# Fitting a nanobody to the helices and loops of VapC

A protein surface that mixes hydrocarbon with charge poses a double problem: a binder must cover the oily groups without stranding the charged ones away from water. The site considered here, on the ribonuclease VapC from Candidatus Pacearchaeota, placed phenylalanines, leucines and valines among lysine, glutamate and amide side chains.

Target sequence: MRAMIYIDANIFIYSVLDKGDKGKMCKKILTDVALQRLEGCTSPLTWDEVVYTLKKHAPIDEVISQSKEFLKFPNLNFLSTNEQVLNEANELWIKHGLKPRDAIHAATAILNNCKEIISDDSDFDKIRELKRIKIK

Starting nanobody sequence: QVQLQESGGGLVQPGGSLRLSCAASGSTSDIAAVGWYRQAPGKQREPVAISISFLGTMYAEPVKGRFTISRDNAQNKVYLQMNSLKPEDTAVYYCWLVTGPRNLQSWGQGTQVTVSS

Predicted structure:
């Protein structure tokens, strides 16, 4: 059984919006999840961030289509965000000064035994329970 | 619950063309990914042309510009148009499908493509 790796929202966002090397690398990471070369997970908050950001950069018809495609993404494990996750997120926010949404990502990963997170956000480096895998 | 049947393989000369077809039957709602893999003798099965929900269509570098994946959702068929064929394209080609919500993979039995003089 392979350990799950948590996929931060910016990986999905860059795969659509970044036309350079970062976008290509994010697309490669997500392809590896889709083809089961990586055991990837994320949370419902990721959907919120992806849709919110895409709305700022694309026509609504395209965003609607992408939102449906996101929810169908193959072999991506959507982990629950419940009160236990929020309590853990609150503790992480207090302890490390993370942005609240980053604290939710971290808490979701930790409570589901994900030891690694793929993210472009160095704020996750503050958390000893998670190893951040950089995009580059 | 999805059964896949490939057709269209065979022997072709270098520079020639083939069109592979994959008929899908069974529970084909909620398709999350479709595509074609190939396995050359002594090598691992590798993706050739795949379409993944959210990411779109991607081609392996050796086939870009020569191969085109398409599909007919009404008939539950997936196609691979292969042009400018080279001996390196010789392989068994497999149709591949992922259906949700449990992300169940389905594979065809494979169809042989041989590119030789």
């Amino acid at each position: 059984m392979r350990a799950m790796i948590y996929i931060d929202a910016n990986i999905f966002i860059y795969s659509v919006l970044d036309k350079g090397d970062k976008g290509k690398m994010c697309k490669k990471i997500l392809t590896d999840v889709a083809l089961q070369r990586l055991e990837g997970c994320t949370s419902p908050l990721t959907w919120d961030e992806v849709v919110y950001t895409l709305k700022k950069h694309a026509p609504i018809d395209e965003v609607i289509s992408q939102s449906k495609e996101f929810l169908k993404f193959p072999n991506l494990n959507f982990l629950s965000t419940n009160e236990q996750v929020l309590n853990e997120a609150n503790e992480l926010w207090i302890k490390h000064g993370l942005k609240p949404r980053d604290a939710i990502h971290a808490a979701t990963a930790i409570l589901n035994n994900c030891k690694e997170i793929i993210s472009d956000d160095s704020d996750f480096d503050k958390i000893r329970e998670l190893k951040r895998i950089k995009i580059k | 619950q999805v059964q896949l049947q490939e057709s269209g393989g065979g022997l072709v000369q270098p520079g020639g063309s083939l069109r592979l077809s994959c008929a899908a039957s069974g529970s084909t709602s909620d398709i999350a990914a479709v595509g074609w893999y190939r396995q050359a003798p002594g090598k691992q099965r590798e993706p050739v042309a795949i379409s993944i929900s959210f990411l779109g269509t991607m081609y392996a570098e050796p086939v870009k510009g020569r191969f085109t994946i398409s599909r007919d959702n009404a008939q539950n068929k997936v196609y691979l148009q292969m042009n400018s064929l080279k001996p390196e394209d010789t392989a068994v080609y497999y149709c591949w499908l992922v259906t949700g919500p449990r992300n169940l993979q389905s594979w065809g039995q494979g169809t042989q493509v041989t590119v030789s003089s």

Every structure and binding outcome here came from computation, and none from measurement. Residues are numbered sequentially along each chain, without an antibody numbering scheme.

At the start, the nanobody's CDR2 loop lay against the target's helices, while CDR1 and CDR3 met the loop around target Pro74. Each variant was built on the running best and compared with it.

## CDR2 and the helical face

The variant F54I/V98L/N103L ranked far worse than the starting design. In CDR2, Phe54 had nestled among target Phe12, Val16, Val50, Gln66, Glu69, Phe70 and Phe73, with its backbone hydrogen-bonded to Glu69. In CDR3, Val98 had grazed target Pro74, and Asn103 had bonded to the backbone of target Asn75. The variant had no reliable pose. Losing an aromatic ring and a polar side chain were both plausible costs, but they could not be separated.

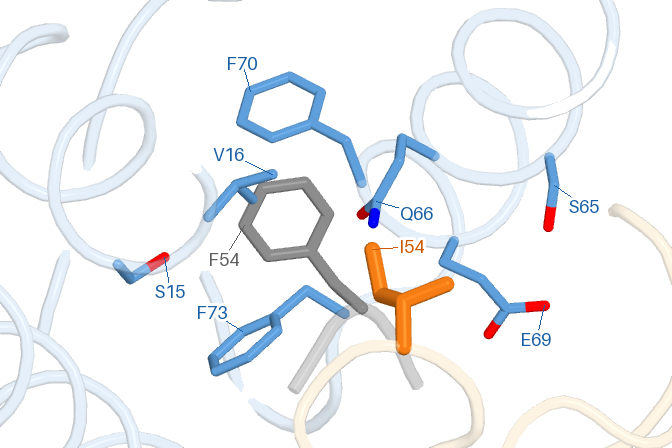
F54I is shown near target Val16, Glu69, Phe70 and Phe73, with the old side chain gray, the new one orange and the target's residues blue. Here and below, any dashes link polar atoms that lie close in one sampled model; a bond that most other predictions lack is treated as absent in the text.

A32V/I52V/F54Y was predicted to diminish binding. Binder Tyr54 kept the neighbors of phenylalanine and hydrogen-bonded to the backbone of target Phe12, although the backbone bond to Glu69 disappeared. In CDR1, Val32 added target Lys72 to its Pro74 contact. Shortening binder Ile52 to valine preserved contact with target Pro74 but gave up Ala34 and Phe73. The new contacts may not have repaid the lost packing and the burial of a hydroxyl.

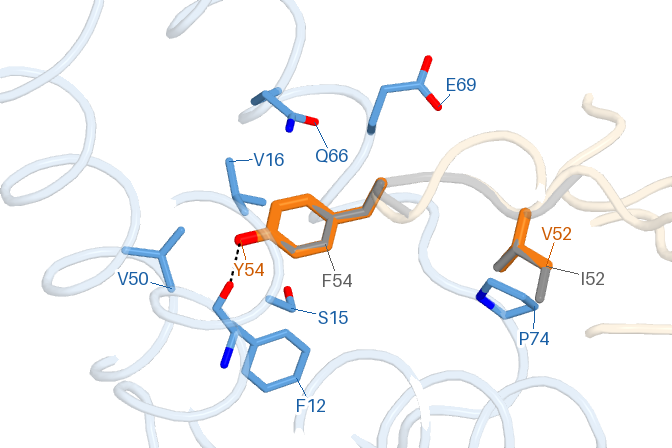
F54Y and I52V are shown with target Phe12, Val16, Glu69 and Pro74.

With I52E/L55N, the design ranked far worse. Binder Ile52 had covered target Ala34, Phe73 and Pro74, while Leu55 had rested on target Leu30, Thr31 and Phe73. No dependable pose remained, probably because a carboxylate and an amide were costly to strip of water against such nonpolar partners.

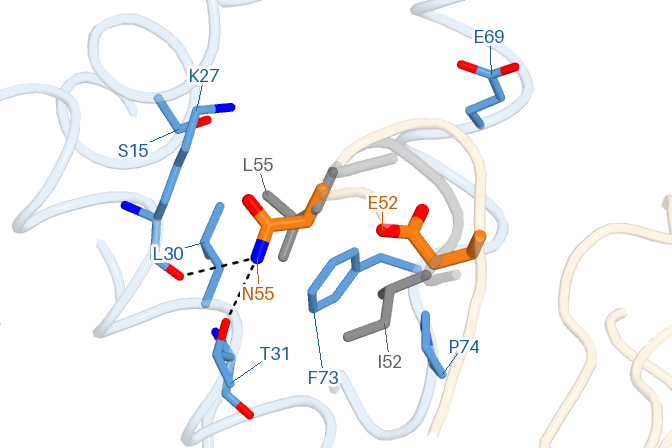
L55N and I52E appear beside target Leu30, Thr31, Phe73 and Pro74.

I52L/S53R also ranked far worse. Binder Ser53 had hydrogen-bonded to target Glu69 and touched Lys72. Arginine might have paired with the glutamate, but it also brought bulk and positive charge near the lysine, while leucine changed the branching at binder position 52. With no convincing pose to inspect, either could have been responsible.

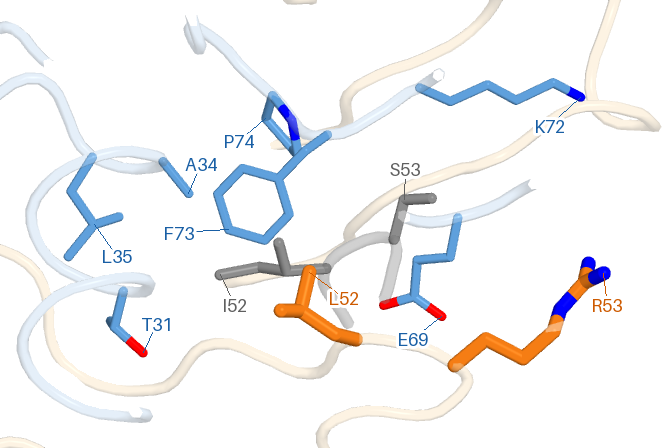
I52L and S53R are drawn with target Ala34, Glu69, Lys72 and Phe73.

## The margins of CDR2

S29A/M58E left the ranking about the same. Position 29 in CDR1 had no lasting target contact before or after. Met58 in CDR2 had leaned on target Thr31, whereas glutamate only brushed Thr31 and Lys27, suggesting an exposed edge that could tolerate charge. The starting design remained the running best.

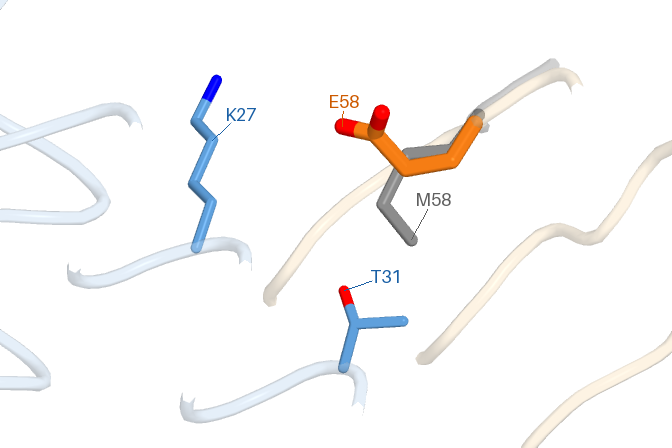
M58E is shown near target Lys27 and Thr31.

S53A/R102T was predicted to boost binding and became the running best. Binder Ala53 still lay against target Glu69 and Lys72, despite losing the hydrogen bonds of serine. Position 102 in CDR3 made no persistent contact as either arginine or threonine. The serine's bonds may have done little more than replace bonds to water, but the contacts did not reveal which mutation helped.

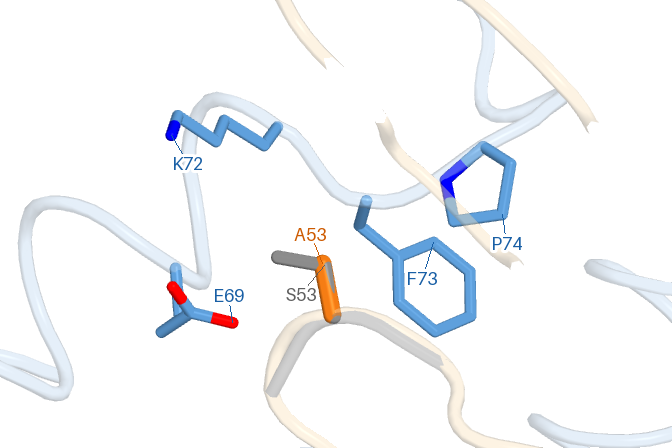
S53A is shown beside target Glu69 and Lys72.

## Around the Pro74 loop and its neighboring helices

The single mutation A33Y ranked far worse. Ala33 in CDR1 had made only glancing contact with target Pro74, and the tyrosine variant could not be placed with confidence. That light contact evidently did not imply spare room: the ring may have crowded the target or the nanobody's own loops.

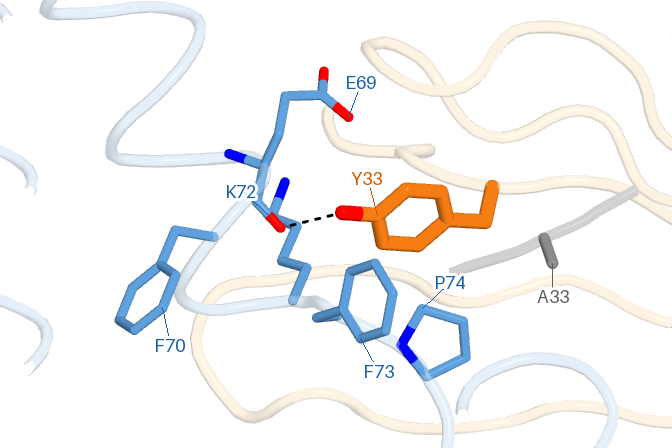
A33Y is drawn near target Lys72, Phe73 and Pro74.

N103I was predicted to diminish binding. Binder Asn103 had rested against target Pro74 and Asn75 and hydrogen-bonded to the latter's backbone, whereas isoleucine scarcely reached Asn75. A bond gained between binder Gln105 and target Gln36 did not compensate. An exposed backbone probably called for a polar partner, which hydrocarbon could not provide.

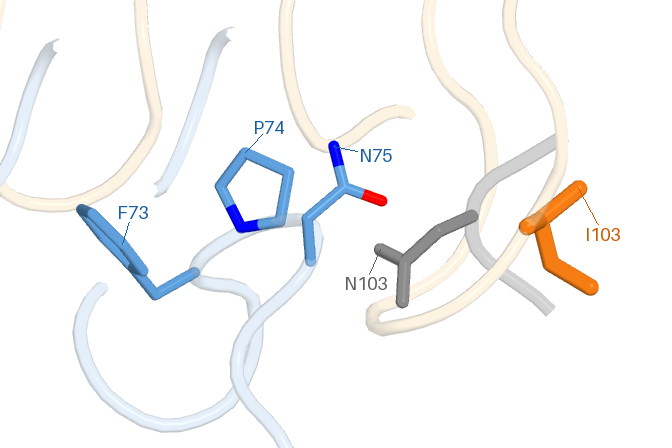
N103I appears with target Phe73, Pro74 and Asn75.

F54S/L55V/N103S ranked far worse. Binder Ser103 preserved the contacts and backbone bond made by asparagine, and Val55 kept target Leu30 and Phe73 while exchanging Thr31 for Lys27. Binder Ser54, however, touched only target Glu69, leaving the hydrophobic pocket vacant. Target Lys72 lost contact with binder Ala53 and engaged CDR1 instead, including a salt bridge to Asp30. The empty pocket was the likeliest cause of the decline, though it was not tested alone.

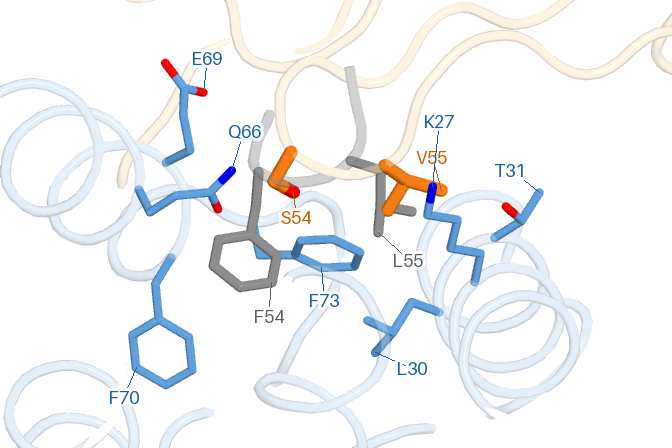
F54S and L55V are shown with target Leu30, Glu69, Phe70 and Phe73.

G100Y ranked better and was carried forward. Gly100 in CDR3 had made no steady contact, but tyrosine lay against target Leu71 and Lys72. Binder Asp30 also gained packing and a salt bridge with Lys72. A broad ring suited the leucine and the hydrocarbon stem of the lysine, and it may have steadied the lysine's charged tip near the aspartate.

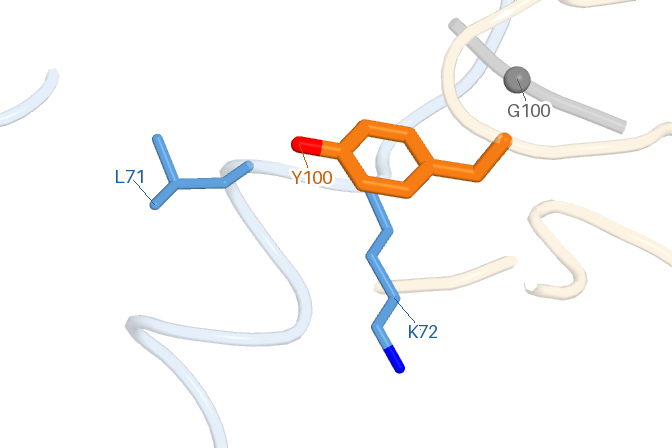
G100Y is shown beside target Leu71 and Lys72.

## CDR1 and the Leu30–Phe73 patch

On its own, S29A made no appreciable difference to the ranking and was not kept. Neither serine nor alanine at this CDR1 position consistently touched the target, so the hydroxyl appeared dispensable.

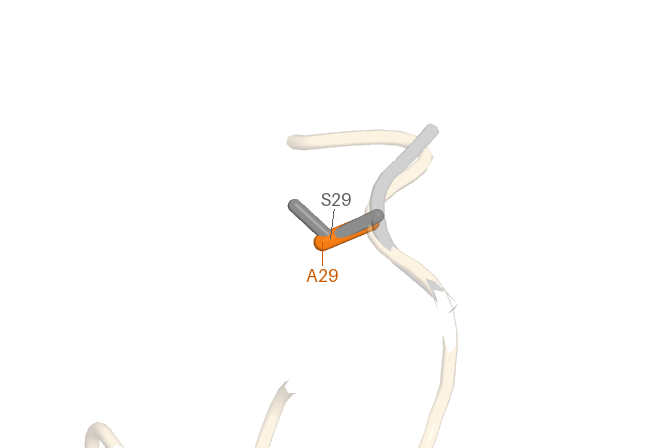
S29A is shown with no target residue close enough to be drawn.

L55V likewise ranked level with the running best, which kept its leucine. Binder Val55 again held target Leu30 and Phe73 and traded Thr31 for Lys27. Its neighbors took up the slack, with binder Ile52 reaching target Thr31 and Phe54 reaching target Leu30. A smaller aliphatic side chain thus seemed adequate, making valine an unlikely culprit in F54S/L55V/N103S.

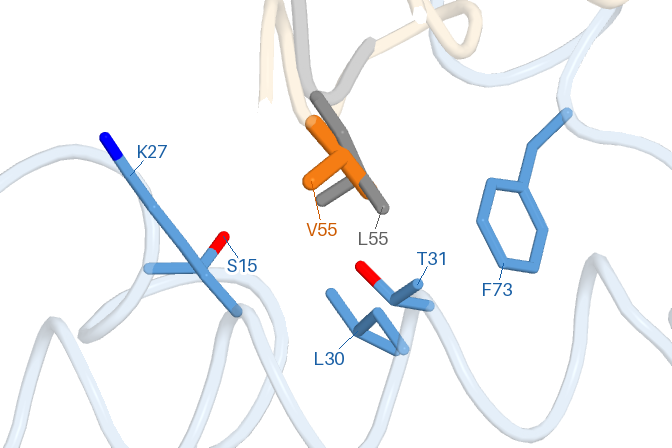
L55V is drawn with target Lys27, Leu30, Thr31 and Phe73.

Predicted binding diminished sharply with D30R/L55H/W96M. Binder Asp30 had paired with target Lys72, Leu55 had covered the Leu30–Phe73 patch, and Trp96 in CDR3 had lain on target Leu35. The variant had no trustworthy pose. Like charges facing each other, a polar ring on a nonpolar patch and a smaller cover for Leu35 could each have contributed.

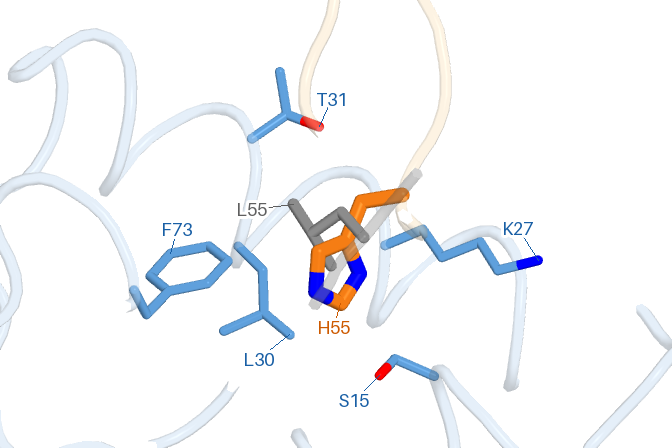
L55H appears near target Leu30, Thr31 and Phe73.

L55Y/Y100D ranked far worse. It put a bulky ring where binder Leu55 had met target Leu30, Thr31 and Phe73, and removed the ring that had covered target Leu71 and Lys72. No credible pose emerged. Aspartate could in principle have paired with the lysine, but it offered little to the leucine, and Tyr55 may have been too large.

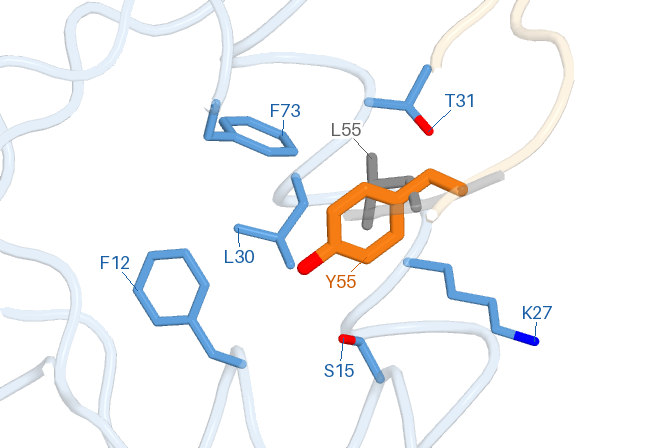
L55Y is shown with target Leu30, Thr31 and Phe73.

## The rim and center of the CDR2 contact

T57A/M58Q/T99S was predicted to boost binding and became the running best. Binder positions 57 in CDR2 and 99 in CDR3 had no steady target contact before or after. Binder Gln58 only skimmed target Lys27 and Thr31, where methionine had pressed on Thr31, and that threonine now met binder Ile52 instead of Leu55. These small shifts did not explain the gain, and no single mutation could be credited.

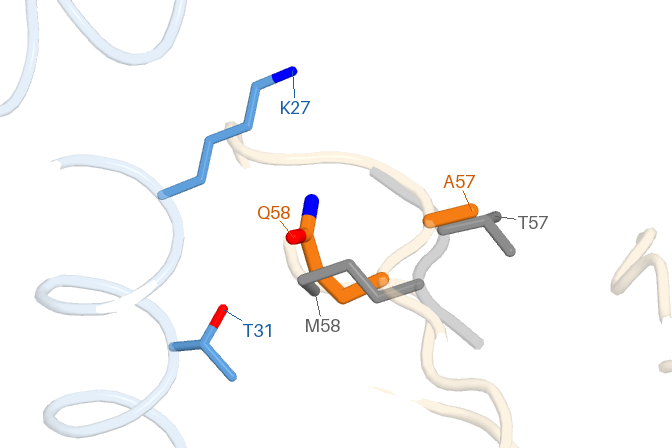
M58Q and T57A are shown with target Lys27 and Thr31.

F54D/N103S ranked far worse. Binder Phe54 had filled the pocket and Asn103 had bonded to the backbone of target Asn75, but the variant gave no reliable pose. Serine had preserved that bond earlier, so suspicion fell on Asp54, which would have placed a negative charge among hydrophobic residues and beside target Glu69.

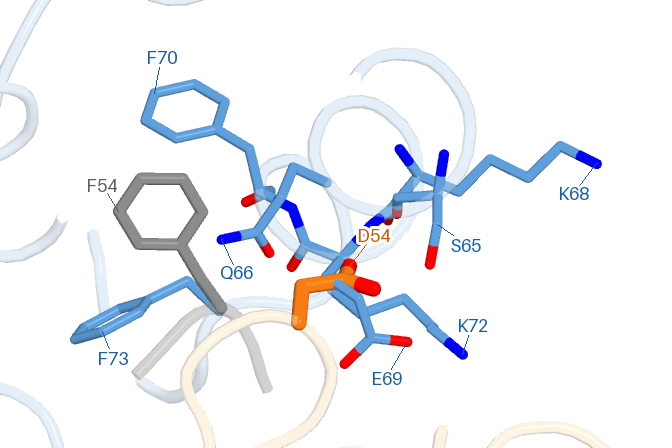
F54D, with the variant laid onto the earlier design's pose, is shown near target Gln66, Glu69, Phe70 and Phe73.

## The assembled interface

The best design overall carried S53A/T57A/M58Q/T99S/G100Y/R102T. It ranked far better than the start, and its interface was predicted with confidence.

Final nanobody sequence: QVQLQESGGGLVQPGGSLRLSCAASGSTSDIAAVGWYRQAPGKQREPVAISIAFLGAQYAEPVKGRFTISRDNAQNKVYLQMNSLKPEDTAVYYCWLVSYPTNLQSWGQGTQVTVSS

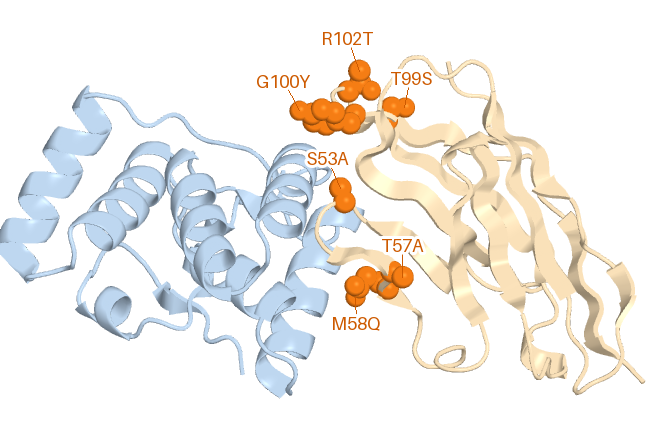
The whole final complex is shown with the target pale blue, the binder pale orange and the side chains that differ from the start as orange spheres.

The predictions favored a hydrophobic center built on CDR2. Binder Phe54 filled the pocket lined by target Phe12, Val16, Val50 and Phe70, flanked by Ile52 over target Ala34, Phe73 and Pro74 and by leucine or valine at binder position 55. Alanine sufficed at binder position 53. Target Leu35 was covered by binder Pro47, Ile50 and Trp96.

Around this center, they favored a ring at binder position 100 against target Leu71 and Lys72, with binder Asp30 meeting the lysine's charge. A small polar side chain at binder position 103 suited the backbone of target Asn75, while binder position 58 tolerated polar residues.

The changes to avoid, on these predictions, were bulk at binder position 33 and a hydrophobic replacement such as isoleucine at 103. Replacing Ile52 or Phe54, or putting polar or aromatic residues at 55, also accompanied poorer rankings, although those mutations were only ever tried in combination.